Student: The target is a transposase-like Mu C-terminal domain-containing protein from Paenibacillus: MSSYNSIGIATITSRGIKFNNLNYSCSRAISEQWYEHAQKYGETQIMVFYNITDLSKIWIRLVNSVYEIDEIEIADLMVREEISDLKLEKYFESIQKLKSLRNTKRKVESNE

The starting binder is a nanobody: EVQLVESGGGLVQAGGSLRLSCVASGITLSRSQMAWYRQPPGNERDWVATIYEDYTFYADSVKGRFTVSRDNAKNTLYLQMNSLEPEDTATYYCWDQNNRIWGQGTLVTVSS

Co-folded model of the target and the binder:
């Protein structure tokens, strides 16, 4: 269950949204060219919400002030070449296990 | 059209105080993550403070001396600067993280 219970300050860099020495990204950052702007004009800070027990995601609350619509962006942990192969293997292993369990549950539910 | 206009800069002696203002148009300022940055002469732009809803964050160099606030009725962001030091000399910029827009800047010079 994804939820947040803490707030912090992250830095928008040319390589991602840096928080707790980890890098994150979200679709809004890509579509609005946040990383290109950081490279050209310098890094900026952004308030983030996070769960101290699950650092795989951070939440960014930004309202679209033209349309005044509340928006919440979920930024996911980026896989980088600096992440150890062991961490990456464990990450993929966890995803495969969840995928397998999900498929098994669907099969049981559809037979009923 | 979104615009941010800073004012209140000037020459002040060390130990003095100034209040900077940033008037926003085309947005509802209270719904954005707003920030102050400063660029000392010949240096890169540095983060000073961020405000979003009731959350405030400060760079270590200004904690206890600077206060960021806003007046929602006037759609205005403020930076109260107390106990000014010569190293606070810079052009101060208002930043709207949601719309990624800078103001024009206001120059603060602190003389010894």
């Amino acid at each position: 269950m994804s939820s947040y219970n803490s707030i912090g300050i992250a830095t928008i860099t040319s390589r991602g949204i840096k928080f707790n020495n980890l890098n994150y990204s979200c679709s809004r950052a890509i579509s609005e060219q946040w990383y290109e702007h950081a490279q050209k004009y310098g890094e900026t800070q952004i308030m983030v919400f996070y769960n101290i027990t699950d650092l795989s995601k951070i939440w960014i609350r930004l309202v679209n002030s033209v349309y005044e619509i509340d928006e919440i962006e979920i930024a996911d942990l980026m896989v980088r070449e600096e992440i150890s192969d062991l961490k990456l293997e464990k990450y993929f292993e966890s995803i495969q296990k969840l995928k397998s369990l999900r498929n098994t549950k669907r099969k049981v539910e559809s037979n009923e | 059209e979104v615009q941010l206009v800073e004012s209140g800069g000037g020459l002040v002696q060390a130990g003095g105080s100034l209040r900077l203002s940033c008037v926003a148009s085309g947005i509802t300022l209270s719904r954005s993550q707003m920030a102050w940055y400063r660029q000392p002469p010949g240096n890169e732009r540095d983060w000073v403070a961020t405000i979003y809803e009731d959350y405030t964050f400060y760079a270590d160099s200004v904690k206890g001396r600077f206060t960021v606030s806003r007046d929602n009725a006037k759609n205005t962001l403020y930076l109260q600067m107390n106990s000014l030091e010569p190293e606070d000399t810079a052009t101060y910029y208002c930043w709207d993280q949601n719309n990624r827009i800078w103001g024009q800047g206001t120059l603060v010079t602190v003389s010894s």

Where do they meet?

Tutor: All structures and binding effects here are computed, not measured. Numbering runs sequentially along each chain, without an antibody scheme. The site is mostly strands, with hydrophobic target residues I7, I9, I46, M47 and F49 near charged R61, E68 and D70. The binder's CDR2 covers the area around target M47, CDR1 reaches the acidic residues, and CDR3 meets the target's helical R28 and W34.

Student: Does the first step, G26N+N98H+R100N, reduce the binder's affinity?

Tutor: Yes, predicted affinity falls sharply, so the start remains the running best. Binder N98 hydrogen-bonds through its backbone to target R28 and touches L62, while binder R100 rests against target W34. Binder G26 has no stable contact. The variant cannot be placed reliably, and no single substitution can be blamed.

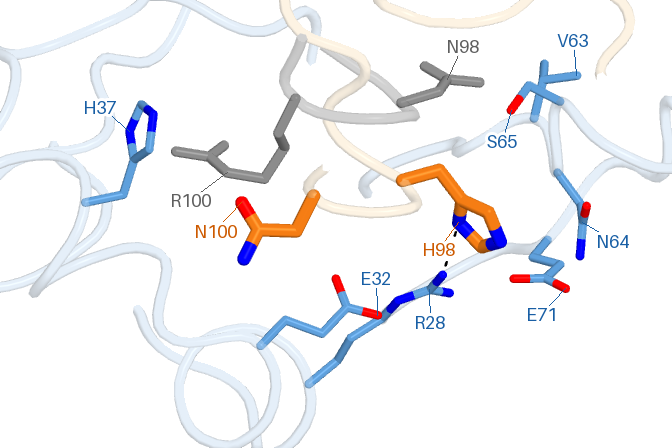
N98H+R100N, with old side chains gray, new ones orange, and target residues including R28, H37 and V63 blue. Each close-up shows one of several predicted models, with close polar atoms joined by dashes; some don't hold up in repeat predictions, and the text doesn't count them.

Student: Is binding gained or reduced with Y52P+Y55T+R100N?

Tutor: Greatly reduced, in the prediction. Binder Y52 and Y55 together cover target I7, M47, F49 and R61. Removing both rings along with binder R100 plausibly strips away too much contact, and no dependable pose emerges.

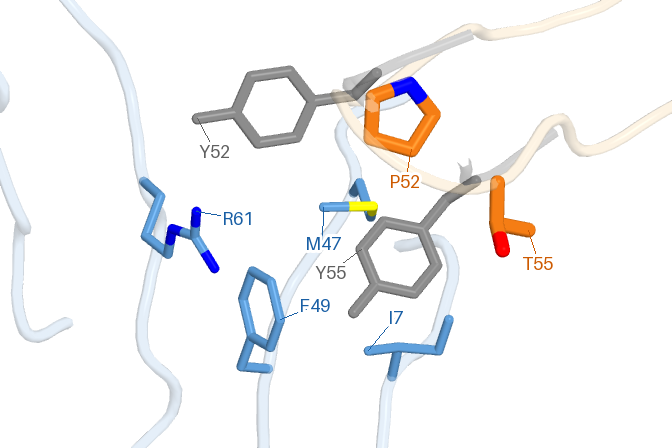
Y52P+Y55T laid onto the earlier pose, beside target I7, M47, F49 and R61.

Student: Where does Q97E stand relative to the running best?

Tutor: Far behind in predicted binding. Binder Q97 lies against target I46, whereas the glutamate variant has no clear placement. The two side chains are similar in shape, so the likely cost is a negative charge in hydrophobic surroundings.

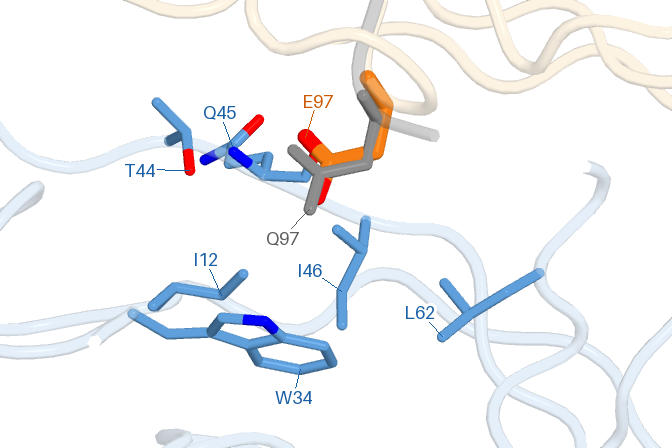
Q97E near target I12, W34, I46 and L62.

Student: Does Y55I reduce affinity?

Tutor: No, it raises predicted affinity and becomes the running best. The tyrosine touches target I7, M47 and F49. Isoleucine keeps I7 and M47, while binder Y52 picks up target F49. A compact hydrophobic side chain seems to suit this patch, perhaps by leaving room for the neighboring ring.

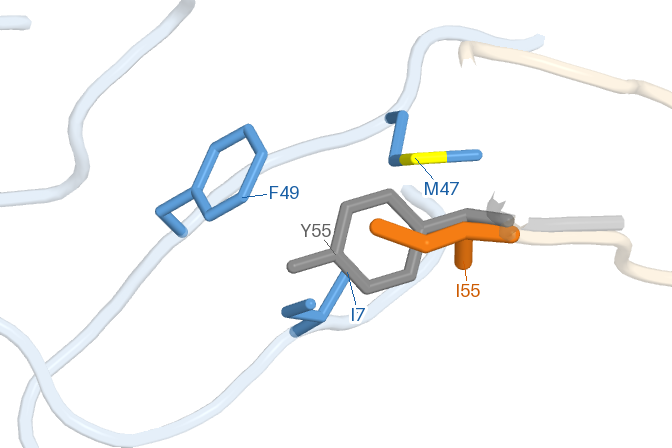
Y55I with target I7, M47 and F49.

Student: Is binding gained or reduced with I27L?

Tutor: Neither; predicted binding is about the same, and the substitution is not kept. Neither side chain at this CDR1 position makes lasting contact with the target, which probably explains the indifference.

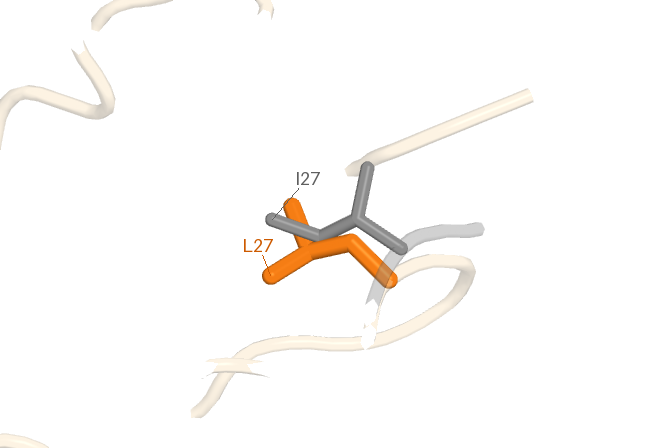
I27L, with no target residue close enough to draw.

Student: Where does Y52K+I55W+R100S stand?

Tutor: Far behind the running best, as modelled. It alters the binder's contacts with target I7, M47, F49, R61 and W34 all at once, leaving no trustworthy pose. Added charge, added bulk or the shortened CDR3 side chain could each be responsible.

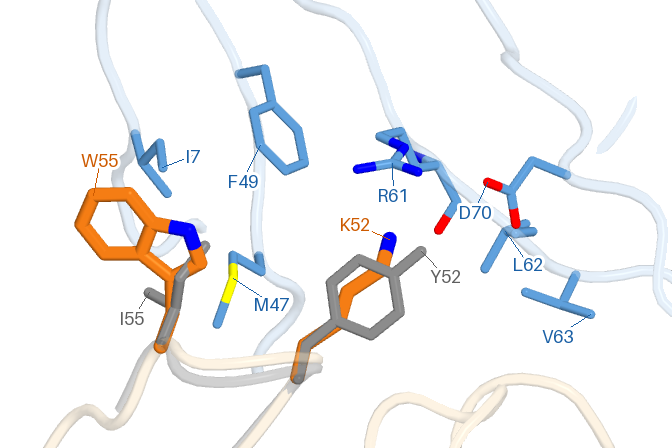
Y52K+I55W laid onto the earlier pose, near target I7, M47, F49 and R61.

Student: Does R100K alone reduce affinity?

Tutor: Yes, a large drop is predicted. Binder R100 leans on target W34, and with lysine the complex is no longer well defined. Positive charge alone is evidently insufficient; arginine's broad, flat end may lie better against the ring.

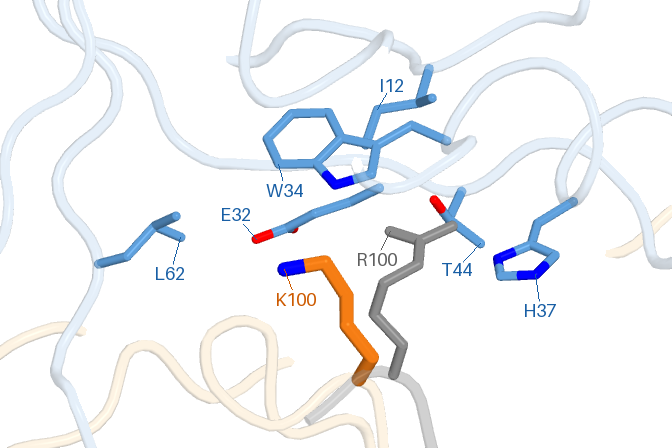
R100K near target I12, E32, W34 and H37.

Student: Is binding gained or reduced with S32Y+F57L+Q97M?

Tutor: Gained, by prediction, and all three join Y55I in the running best. Binder Y32 reaches target V63, where serine has no regular partner. Binder L57 keeps target I9 and M47 but gives up I7 and G8. Binder M97 retains target I46 and adds I12 and W34, surroundings that plausibly favor a flexible, nonpolar chain.

Elsewhere, binder I55 gains target F49, binder N98 adds a hydrogen bond to target R28, binder T50 moves from target I9 to M47, and binder Q33 loses target I46. The credit cannot be assigned to one substitution.

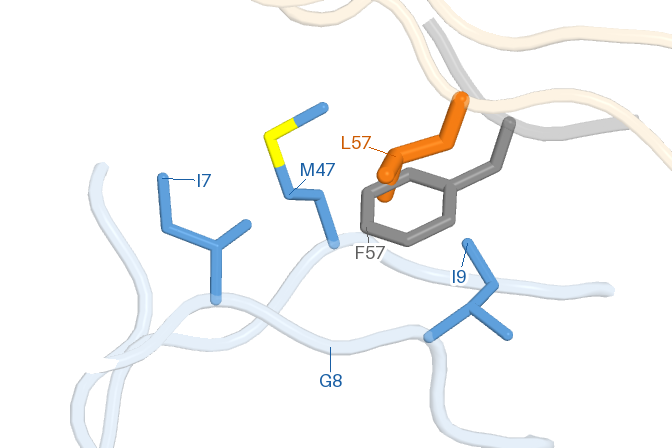
F57L with target I7, G8, I9 and M47.

Student: How does Y32T+T50S+N98E compare with the running best?

Tutor: It is far behind in computed binding. The pose is different: binder positions 32 and 98 both lose target V63, and 98 also loses its hydrogen bonds to target R28. Binder position 50 trades packing against target M47 for a hydrogen bond to the backbone of target N5. Glutamate might seem a natural partner for that arginine, but no salt bridge appears.

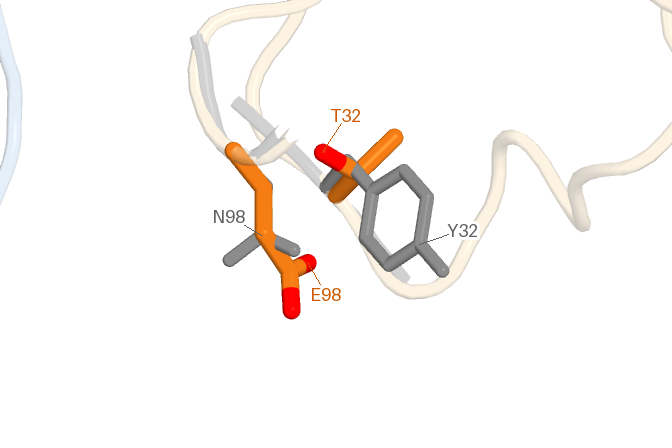
Y32T+N98E, with the old binder laid onto the new pose and no target residue near enough to draw.

Student: Does Q33V reduce affinity?

Tutor: Yes, predicted affinity drops steeply. Binder Q33 lies against target M47 and hydrogen-bonds to its backbone. Valine's short, nonpolar side chain cannot make that bond, which may be why the variant finds no convincing pose.

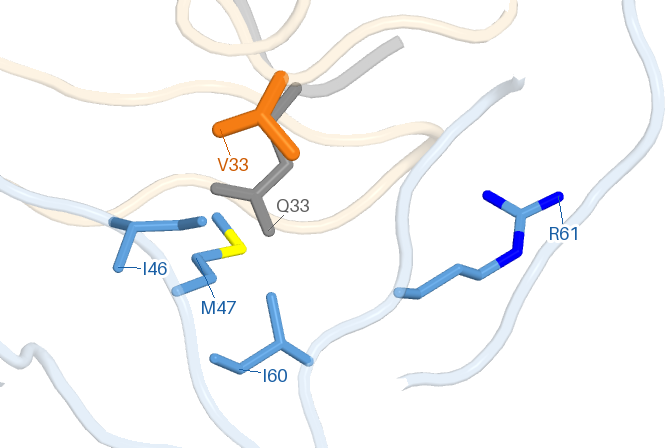
Q33V near target I46, M47, I60 and R61.

Student: Is binding gained or reduced with Q33N+Y52H+I55V?

Tutor: Much reduced, as predicted for this variant. Binder N33 loses the bond to target M47 and only grazes R61 and L62. Binder H52 keeps target M47 and R61 but loses F49 and the R61 hydrogen bond, and binder V55 holds only target M47. The pose shifts, with new contacts to target E32 and H37 apparently failing to compensate. These smaller side chains may together lack the necessary reach.

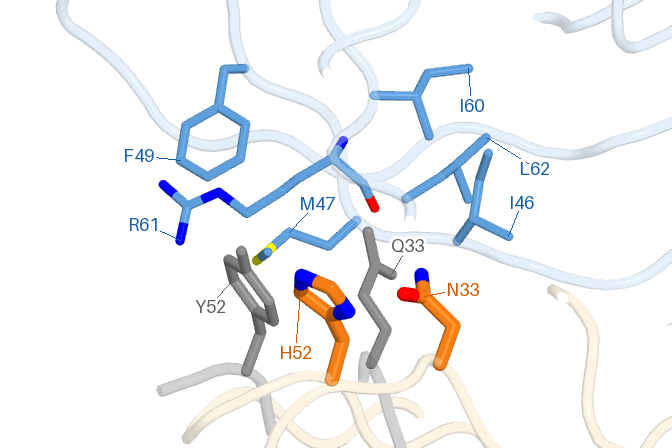
Q33N+Y52H near target M47, F49, R61 and L62.

Student: Where does Y32V stand?

Tutor: Far behind the running best in predicted binding. Binder Y32 rests against target V63, and with valine the placement becomes uncertain. Valine may be too short to preserve that contact.

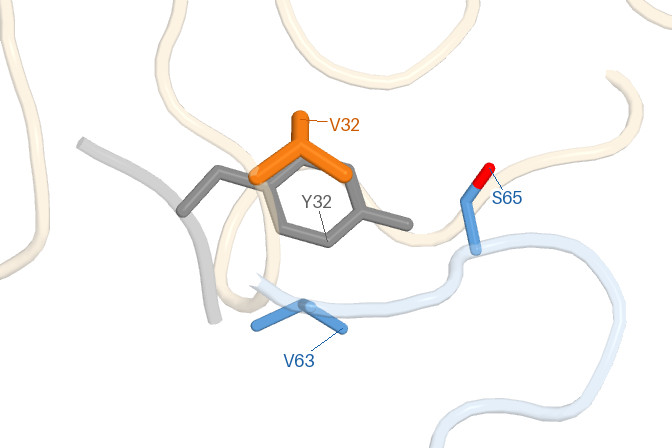
Y32V with target V63 and S65.

Student: Does Y32M reduce affinity?

Tutor: Yes, the expected loss is large. Again there is no reliable pose, so a longer hydrophobic chain does not replace tyrosine against target V63. The ring or its hydroxyl may matter, though the contacts do not explain why earlier designs tolerate serine here.

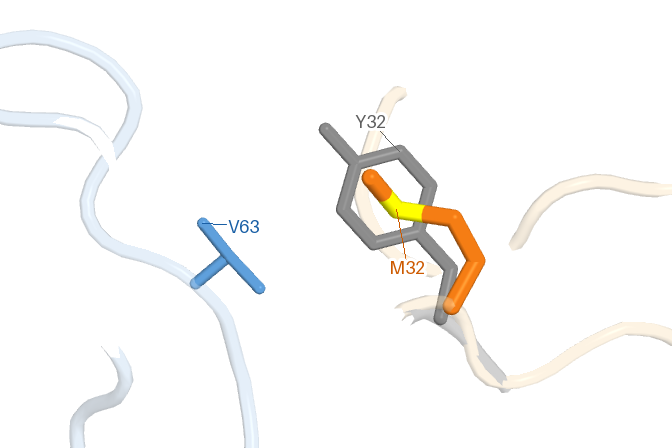
Y32M laid onto the earlier pose, beside target V63.

Student: Is binding gained or reduced with N98R?

Tutor: Heavily reduced, in the model. Binder N98 hydrogen-bonds to target R28 and the backbone of V63. Arginine is much longer and would bring positive charge close to target R28, either of which could explain the lack of a settled pose.

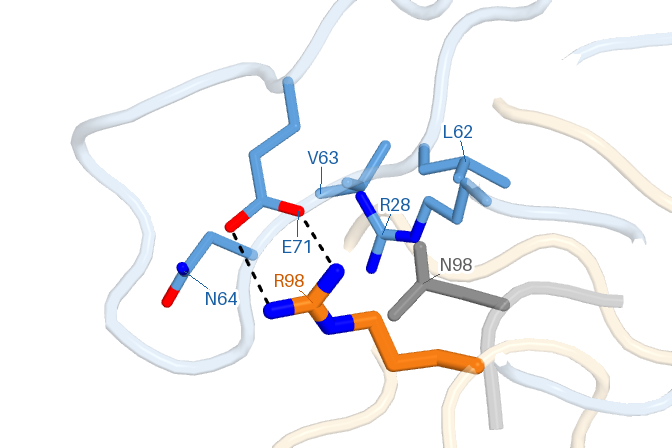
N98R near target R28, L62, V63 and N64.

Student: Where does R100W stand relative to the running best?

Tutor: Ahead in predicted binding, so it is carried forward. Arginine touches only target W34, while tryptophan spans target I12, W34 and H37. Binder M97 meanwhile exchanges target I12 for L62. Together with the lysine result, this suggests the position rewards a broad, flat surface more than charge.

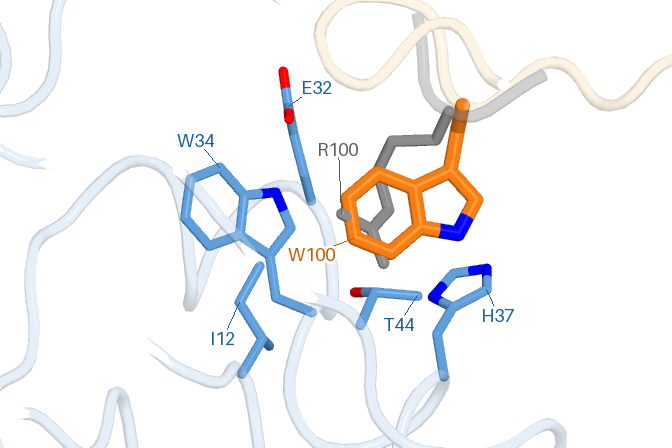
R100W with target I12, W34 and H37.

Student: Does W100Y reduce affinity?

Tutor: Yes, it lowers predicted affinity, so tryptophan stays. Tyrosine keeps target H37 but loses I12 and W34. Binder M97 also loses target L62, and binder N98 its backbone bond to target R28. A single ring appears too small to span the patch.

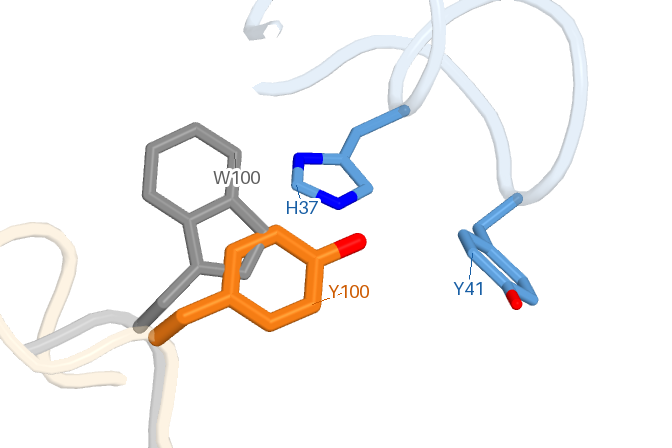
W100Y, with the old binder laid onto the new pose, near target H37 and Y41.

Student: Is binding gained or reduced with R31Y?

Tutor: Strongly reduced, by prediction. Binder R31 forms salt bridges with target E68 and D70, bonds to the E68 backbone and touches V63. Tyrosine merely lies against target E68. Binder Y52 switches its hydrogen bond from target R61 to D70, and CDR3 loses a bond to target R28 and its contact with I12. The acidic patch seems to need a positive partner.

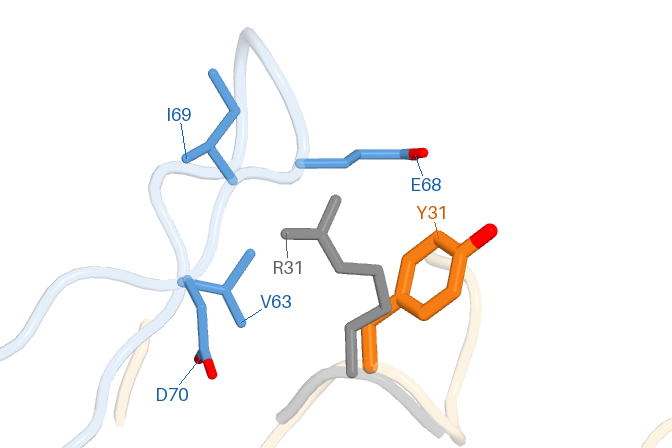
R31Y near target V63, E68 and D70.

Student: Which design is best overall?

Tutor: The one carrying S32Y+Y55I+F57L+Q97M+R100W, predicted to bind far better than the start, with a confidently modelled interface: EVQLVESGGGLVQAGGSLRLSCVASGITLSRYQMAWYRQPPGNERDWVATIYEDITLYADSVKGRFTVSRDNAKNTLYLQMNSLEPEDTATYYCWDMNNWIWGQGTLVTVSS

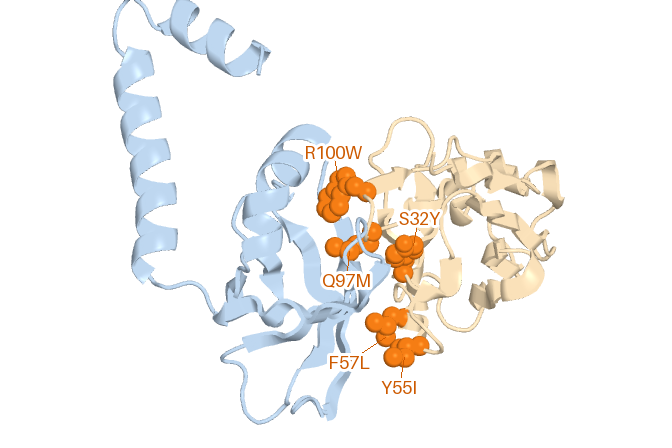
The whole final complex, with the target pale blue, the binder pale orange and side chains that differ from the start as orange spheres.

Student: What does this target want from a binder?

Tutor: The predictions favor two hydrophobic clusters supported by specific polar contacts. Binder Y52, I55 and L57 cover the strand surface of target I7, I9, M47 and F49. Flexible M97 and broad, aromatic W100 on the binder cover target I12, W34, H37, I46 and L62. Tyrosine is preferred at binder position 32, where it touches target V63 and, in the final design, hydrogen-bonds to E68. The individual benefits of binder L57 and M97 remain unresolved.

Among polar contacts, the predictions favor binder R31 against target E68 and D70, binder Q33 reaching the target M47 backbone, and small, neutral binder N98 linking target R28 and V63. Binder E53 pairs with target R61, and framework Y37, W47 and W102, with CDR3's W95, cover target I9, T44 and Q45, though no step tests them.

The predictions disfavor charge at binder positions 97 and 98, valine at 33, valine or methionine at 32, lysine or tyrosine at 100, tyrosine at 31, and shrinking several central side chains together. Even substitutions that look conservative can be costly where reach and shape matter.